The target is a BrnT family toxin from Archaeoglobaceae. Its binding site centres on a beta strand and the start of the following helix, a surface rich in acidic side chains.

Target sequence: MHYWEEIELIYDDETLNHIVKHNVTIEEVIHVLKHSKKIATKLKEDCYAIIGEYYGRCLALILTREKGNRFILRTARDCNEREKRRYRGKYRK

Starting nanobody, numbered sequentially along its chain: EVQLLESGGGLVQPGGSLRLSCAASGRGSSVRIMGWFRQAPGKGREFVATINRNDDSTYYGDSVKGRFTISRDNSKNTAYLQMNSLRAEDTAVYYCAASTRYIVGRPVSEDLYYWGQGTQVTVSS

In silico complex, binder last:
Amino acid sequence: MHYWEEIELIYDDETLNHIVKHNVTIEEVIHVLKHSKKIATKLKEDCYAIIGEYYGRCLALILTREKGNRFILRTARDCNEREKRRYRGKYRK
Amino acid sequence: EVQLLESGGGLVQPGGSLRLSCAASGRGSSVRIMGWFRQAPGKGREFVATINRNDDSTYYGDSVKGRFTISRDNSKNTAYLQMNSLRAEDTAVYYCAASTRYIVGRPVSEDLYYWGQGTQVTVSS
């Protein structure tokens, strides 16, 4: 079990350049992790998708667990329609 | 690659102050986080302080919070540790450490890839 607001988040310049292509900032990613209600899905061993919101913007984050509570940010993008419906179904009625 | 060189260590009386410097050379402009760990005789490495390059956010170990201040000068790829109100238990070898990755949260030693050779700080009456 992970308390996503308490994780150690690791990223590099390659990740920053990647999320800029999706018009996502690291501030938005950190907000989702620290302050948003979230849906977490385990995609495979040590790989998680986190769906959350930044002031109404639905974001999907991909993290890989390095060890313990240390997670590497792999990418972040806008939610697709299925992800939006899943998030809204759980938290926004 | 990145090489780290610490300076500013020495002998000081309890209650005194020292300022450590750590200069990053080689590909020092690629460093994104810098900081210090320390190791007293017979003990493991203890986290002291780190600073992130992109927003100057800082983290401190509980034993030094309020007494030590970390800062940096990006034009020189250098970090500084101002150590005030020094105590005998601050006696240790202080190692500068750095990473080319950004870290949100309190780093552990395994997060930092580059290490200096250390500088001795001795607090003795």

All structures and binding outcomes here are computational estimates, and none has been measured.

The binder's CDR3 lies along the target strand, with Tyr102 and Val104 making backbone hydrogen bonds to target Tyr11 and Leu9. Binder Arg32, Arg101 and Asp111 form salt bridges with target Asp13, Glu66 and Arg70, respectively. Each mutant is compared with the parent sequence, the best design up to that point.

## Mutant 1

R101H/V104I/P107T is predicted to be highly damaging. In the parent sequence, binder Arg101 rests against target Ile10 and pairs with Glu66, a bridge that the shorter, mostly neutral histidine probably cannot keep. The mutant cannot be placed reliably on the target, and any of its mutations could contribute.

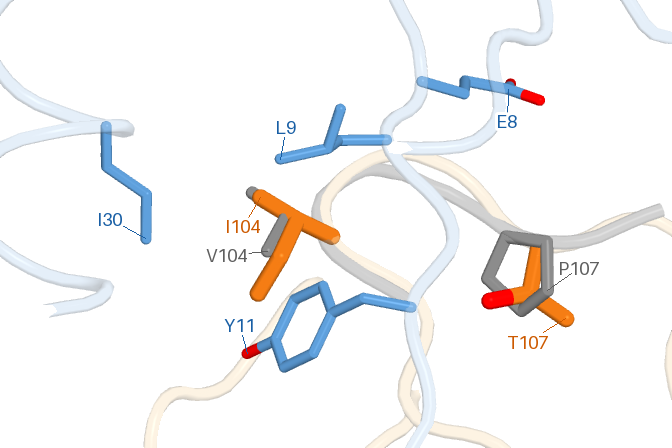
V104I and P107T, old side chains in gray and new in orange, with target Glu8, Leu9, Tyr11 and Ile30 in blue. Each close-up shows one of several predicted models, with close polar atoms joined by dashes; a bond that most other predictions lack is treated as absent in the text.

## Mutant 2

R106N/V108S is predicted to be neutral and is not kept. Binder position 106 loses a glancing contact with target Glu8, while serine at 108 grazes target Arg70 as valine does. Both positions appear peripheral.

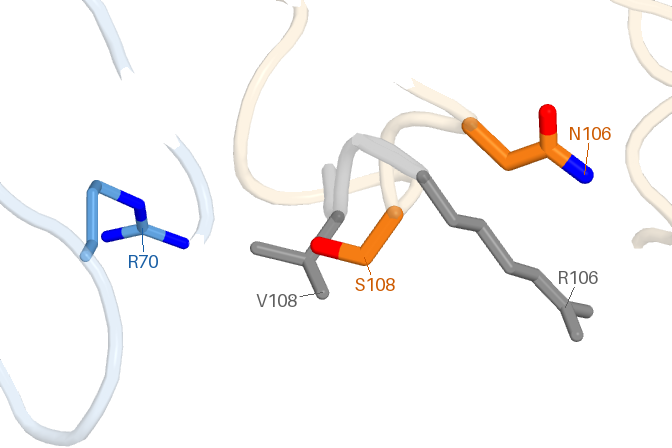
V108S and R106N with target Arg70.

## Mutant 3

D56G/T100G comes out ahead in the prediction and becomes the parent sequence. Neither position contacts the target steadily, before or after. However, binder Val104 now packs against target Leu9 and Tyr11, and binder Arg32 takes over from Tyr102 in packing against target Asp13. Glycine's backbone freedom may help the loops settle.

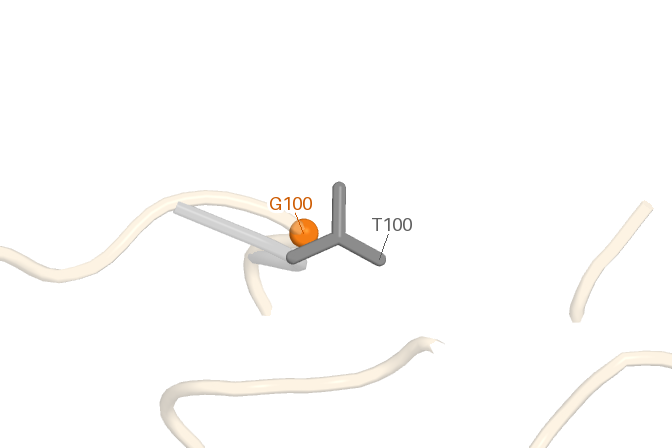
T100G, with no target residue close enough to draw.

## Mutant 4

N52L/V108D comes out behind in the prediction. The new aspartate sits near target Glu8, suggesting charge repulsion. Binder position 52 only brushes target Tyr11 with either side chain, and a new hydrogen bond from binder Asn54 to that tyrosine does not compensate.

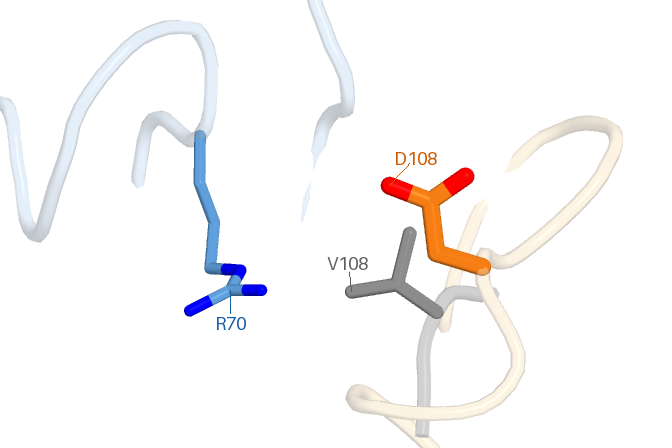
V108D with target Arg70.

## Mutant 5

Y102A/I103L/P107F is predicted to be strongly deleterious, and no dependable complex emerges. Binder Tyr102 normally lies against target Tyr11 and Asp12 and hydrogen-bonds to Asp13. Losing its ring and hydroxyl is a plausible cause, though the other mutations both alter residues beside target Glu8.

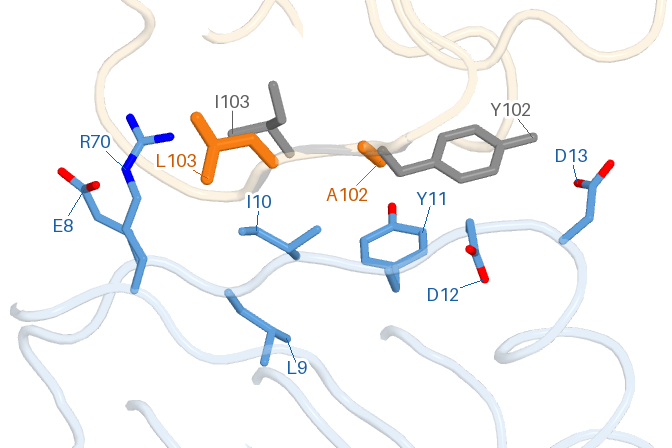
Y102A and I103L with target Glu8 through Asp13 and Arg70.

## Mutant 6

The prediction puts Y102V/D111S far behind, with the binder's placement uncertain. Valine cannot hydrogen-bond through its side chain to target Asp13, and serine lacks the charge that pairs binder Asp111 with target Arg70. Removing an acid near target Glu8 apparently does not offset these losses.

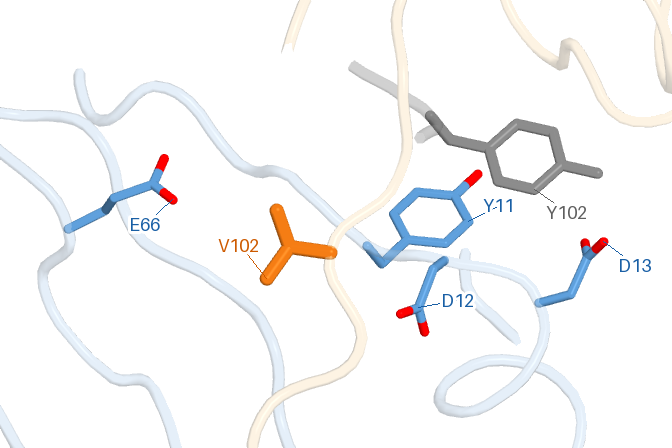
Y102V, laid onto the earlier design's pose, with target Tyr11, Asp12, Asp13 and Glu66.

## Mutant 7

R101N/V104I is predicted to be very harmful and yields no trustworthy pose. Asparagine lacks the length and charge to bridge to target Glu66. Binder Val104 nestles among target Leu9, Tyr11 and Ile30, where isoleucine might be crowded, but its effect is again entangled with the loss of arginine.

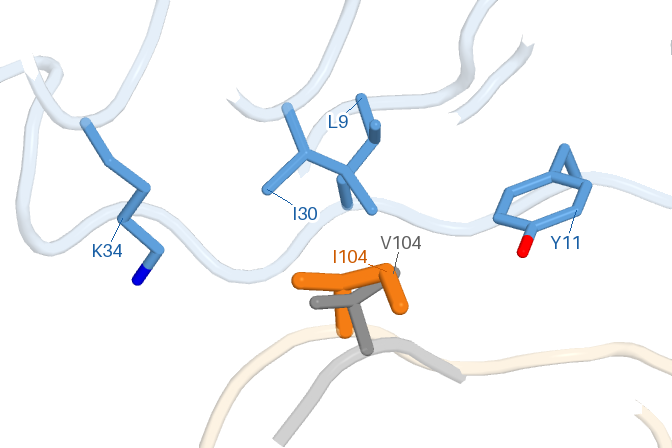
V104I with target Leu9, Tyr11, Ile30 and Lys34.

## Mutant 8

R101I/V104R falls far behind in the prediction, without a settled binding mode. Isoleucine could cover target Ile10 but cannot pair with Glu66. The new arginine preserves net charge, yet puts it at a largely hydrophobic patch that probably suits it poorly.

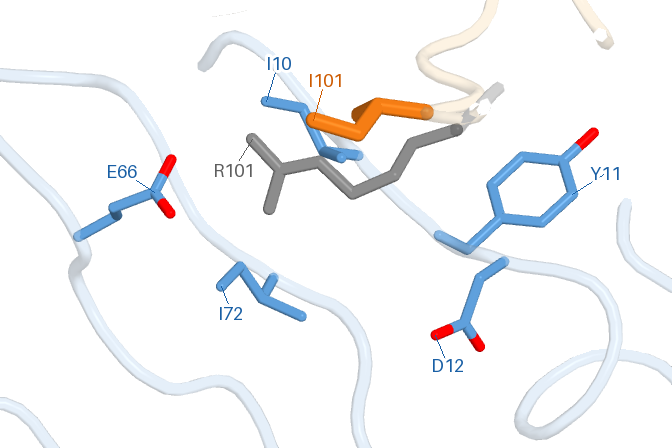
R101I, overlaid on the earlier design's pose, with target Ile10, Glu66 and Ile72.

## Mutant 9

R101Y/V108Q is predicted to be severely damaging, leaving the complex unresolved. Tyrosine offers bulk for target Ile10 but no positive charge for Glu66. Since binder position 108 tolerates polar serine in mutant 2, the lost arginine is the likelier cause.

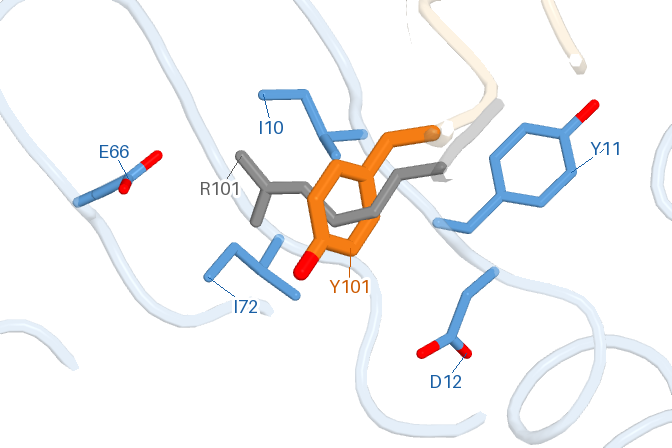
R101Y with target Ile10, Glu66 and Ile72.

## Mutant 10

With R32Q/G56D/V108K, the design comes out far behind in the prediction and cannot be positioned confidently. Glutamine removes the charge that pairs binder Arg32 with target Asp13. This may explain the decline, although reversing D56G or adding lysine near target Arg70 could also matter.

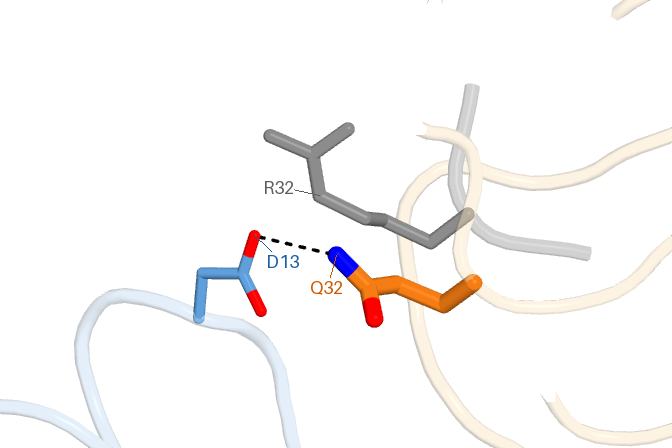
R32Q with target Asp13.

## Mutant 11

R32K/P107K/D111W is predicted to be highly deleterious, with no credible pose. Lysine at 32 keeps the charge but lacks arginine's forked hydrogen-bonding group for target Asp13. Tryptophan forfeits the bridge to target Arg70, and losing proline may loosen CDR3. These effects cannot be separated.

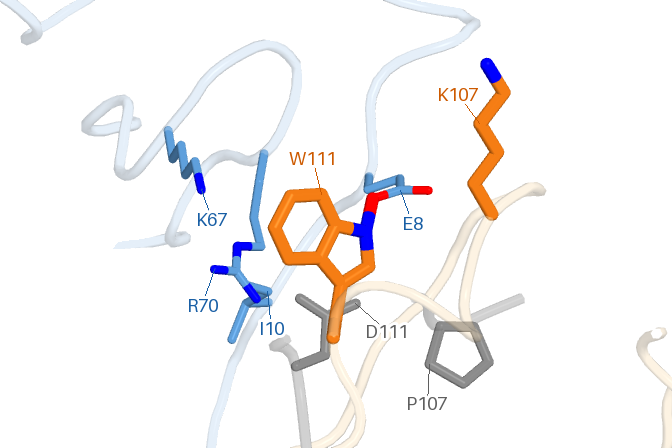
D111W and P107K with target Glu8, Ile10, Lys67 and Arg70.

## Mutant 12

I103V/P107D is predicted to be very harmful, though a complex still forms in the model. Binder Ile103 packs against target Glu8, whereas the smaller valine only skims Glu8, Leu9 and Ile10. Binder Asp107 makes marginal contact with target Glu8 and Arg70. Looser packing and the loss of proline's rigidity are both plausible causes.

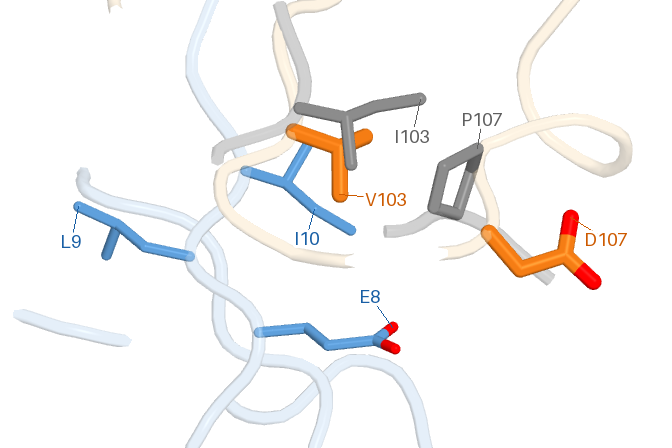
I103V and P107D with target Glu8, Leu9 and Ile10.

## Mutant 13

Y102E/I103H comes out far behind in the prediction, and its orientation is unclear. Glutamate would bring negative charge beside target Asp12 and Asp13, while histidine would make the binder's packing surface against target Glu8 more polar.

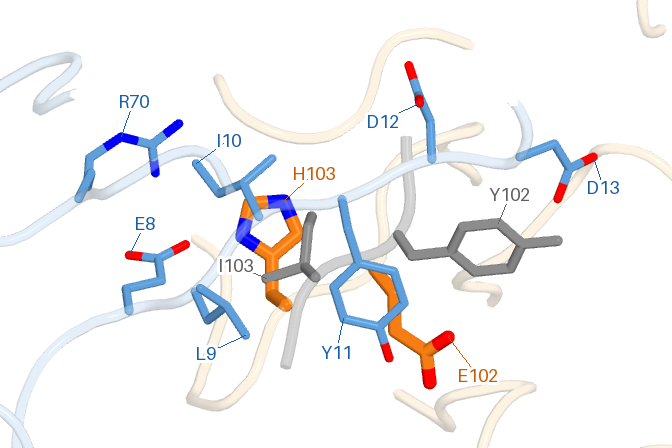
Y102E and I103H with target Glu8 through Asp13.

## Mutant 14

R53W/V108L/L112M is predicted to be beneficial, and all three mutations join the parent sequence. Binder positions 53 and 112 have no stable target contact in either form. Leucine at 108 keeps a faint contact with target Glu8 and drops the one with Arg70. The contacts do not explain the gain.

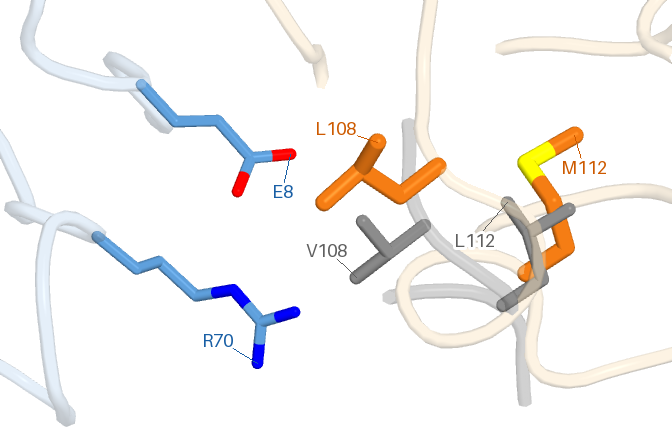
V108L and L112M with target Glu8 and Arg70.

## Mutant 15

Y102F/V104K is predicted to be strongly damaging and gives no reliable complex. Phenylalanine keeps the ring but has no hydroxyl to offer target Asp13. Lysine would push a charge among target Leu9, Tyr11 and Ile30, so the hydroxyl's own importance remains uncertain.

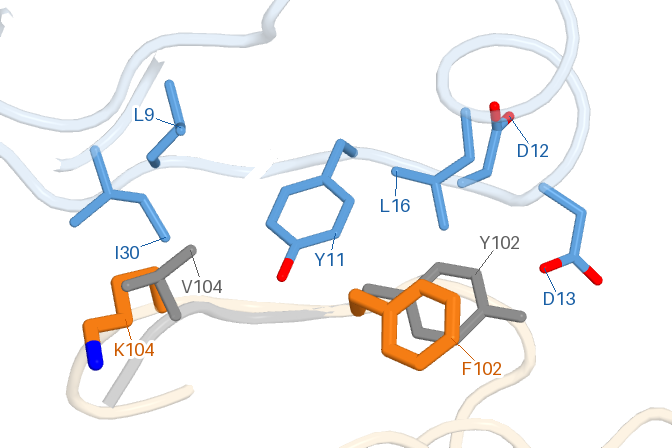
Y102F and V104K with target Leu9, Tyr11, Asp13, Leu16 and Ile30.

## Mutant 16

The prediction leaves R32L/Y102E far behind, with no well-defined placement. Both binder residues that engage target Asp13 are replaced. Leucine cannot form the salt bridge, and glutamate probably repels the aspartate while giving up ring contacts with target Tyr11 and Leu16.

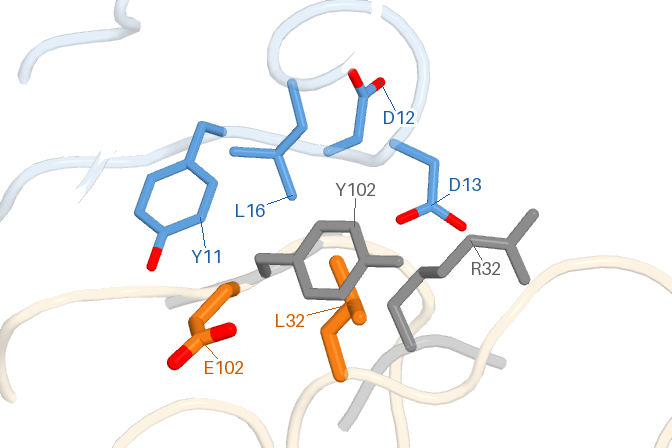
Y102E and R32L with target Tyr11, Asp12, Asp13 and Leu16.

## Mutant 17

R106N/S109P is predicted to be advantageous and is carried forward. Neither position has a lasting target contact before or after, so any benefit is probably indirect. Proline may stiffen CDR3. R106N also appears in neutral mutant 2, but the different partner and background prevent crediting proline alone.

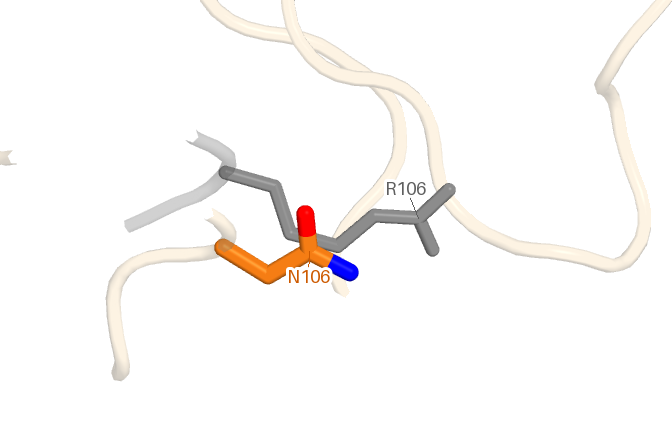
R106N, with no target residue near enough to show.

## Mutant 18

G28A/S99T is predicted to be harmless but brings no gain, so the parent sequence stands. Each mutation adds a methyl group at a binder position that stays out of steady contact with the target.

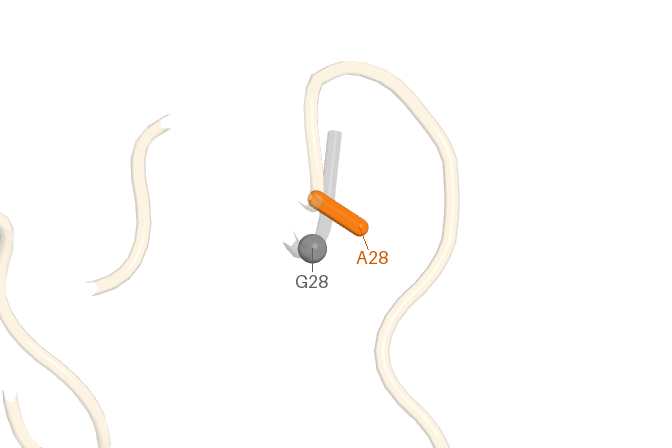
G28A, with no target residue within drawing range.

## The resulting design

The best design is mutant 17, carrying R53W/D56G/T100G/R106N/V108L/S109P/L112M. It comes out far ahead of the start in the prediction, with a confidently modelled interface.

Final sequence: EVQLLESGGGLVQPGGSLRLSCAASGRGSSVRIMGWFRQAPGKGREFVATINWNDGSTYYGDSVKGRFTISRDNSKNTAYLQMNSLRAEDTAVYYCAASGRYIVGNPLPEDMYYWGQGTQVTVSS

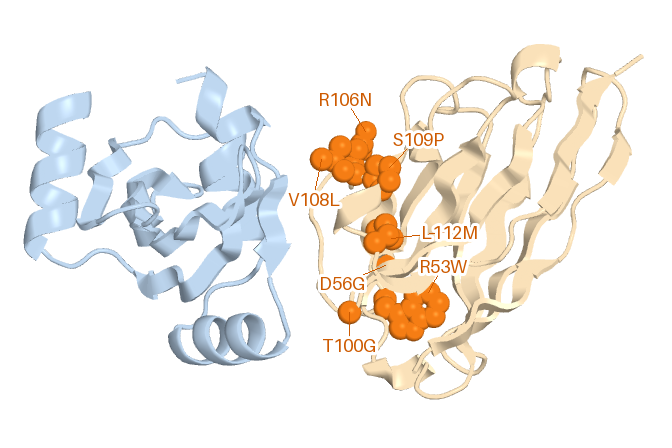
The final complex, with the target in pale blue, the binder in pale orange and side chains that differ from the start as orange spheres.

The predictions favor a CDR3 that pairs its backbone with target Leu9 and Tyr11. Along it, they favor Arg101 for reaching across target Ile10 to Glu66, Tyr102 for aromatic packing and a hydrogen bond to target Asp13, Ile103 for aliphatic bulk against target Glu8, and compact, hydrophobic Val104 against target Leu9, Tyr11 and Ile30. Around this core, binder Arg32 and Asp111 supply opposite charges to target Asp13 and Arg70, and binder Asn52 hydrogen-bonds to target Tyr11.

Every mutant that alters the core or its salt bridges falls far behind, although none isolates a single residue. The predictions argue against acids near target Glu8, Asp12 or Asp13, and against charge at binder position 104. The predicted gains come from loop positions with little or no target contact, while the main contact residues stay intact.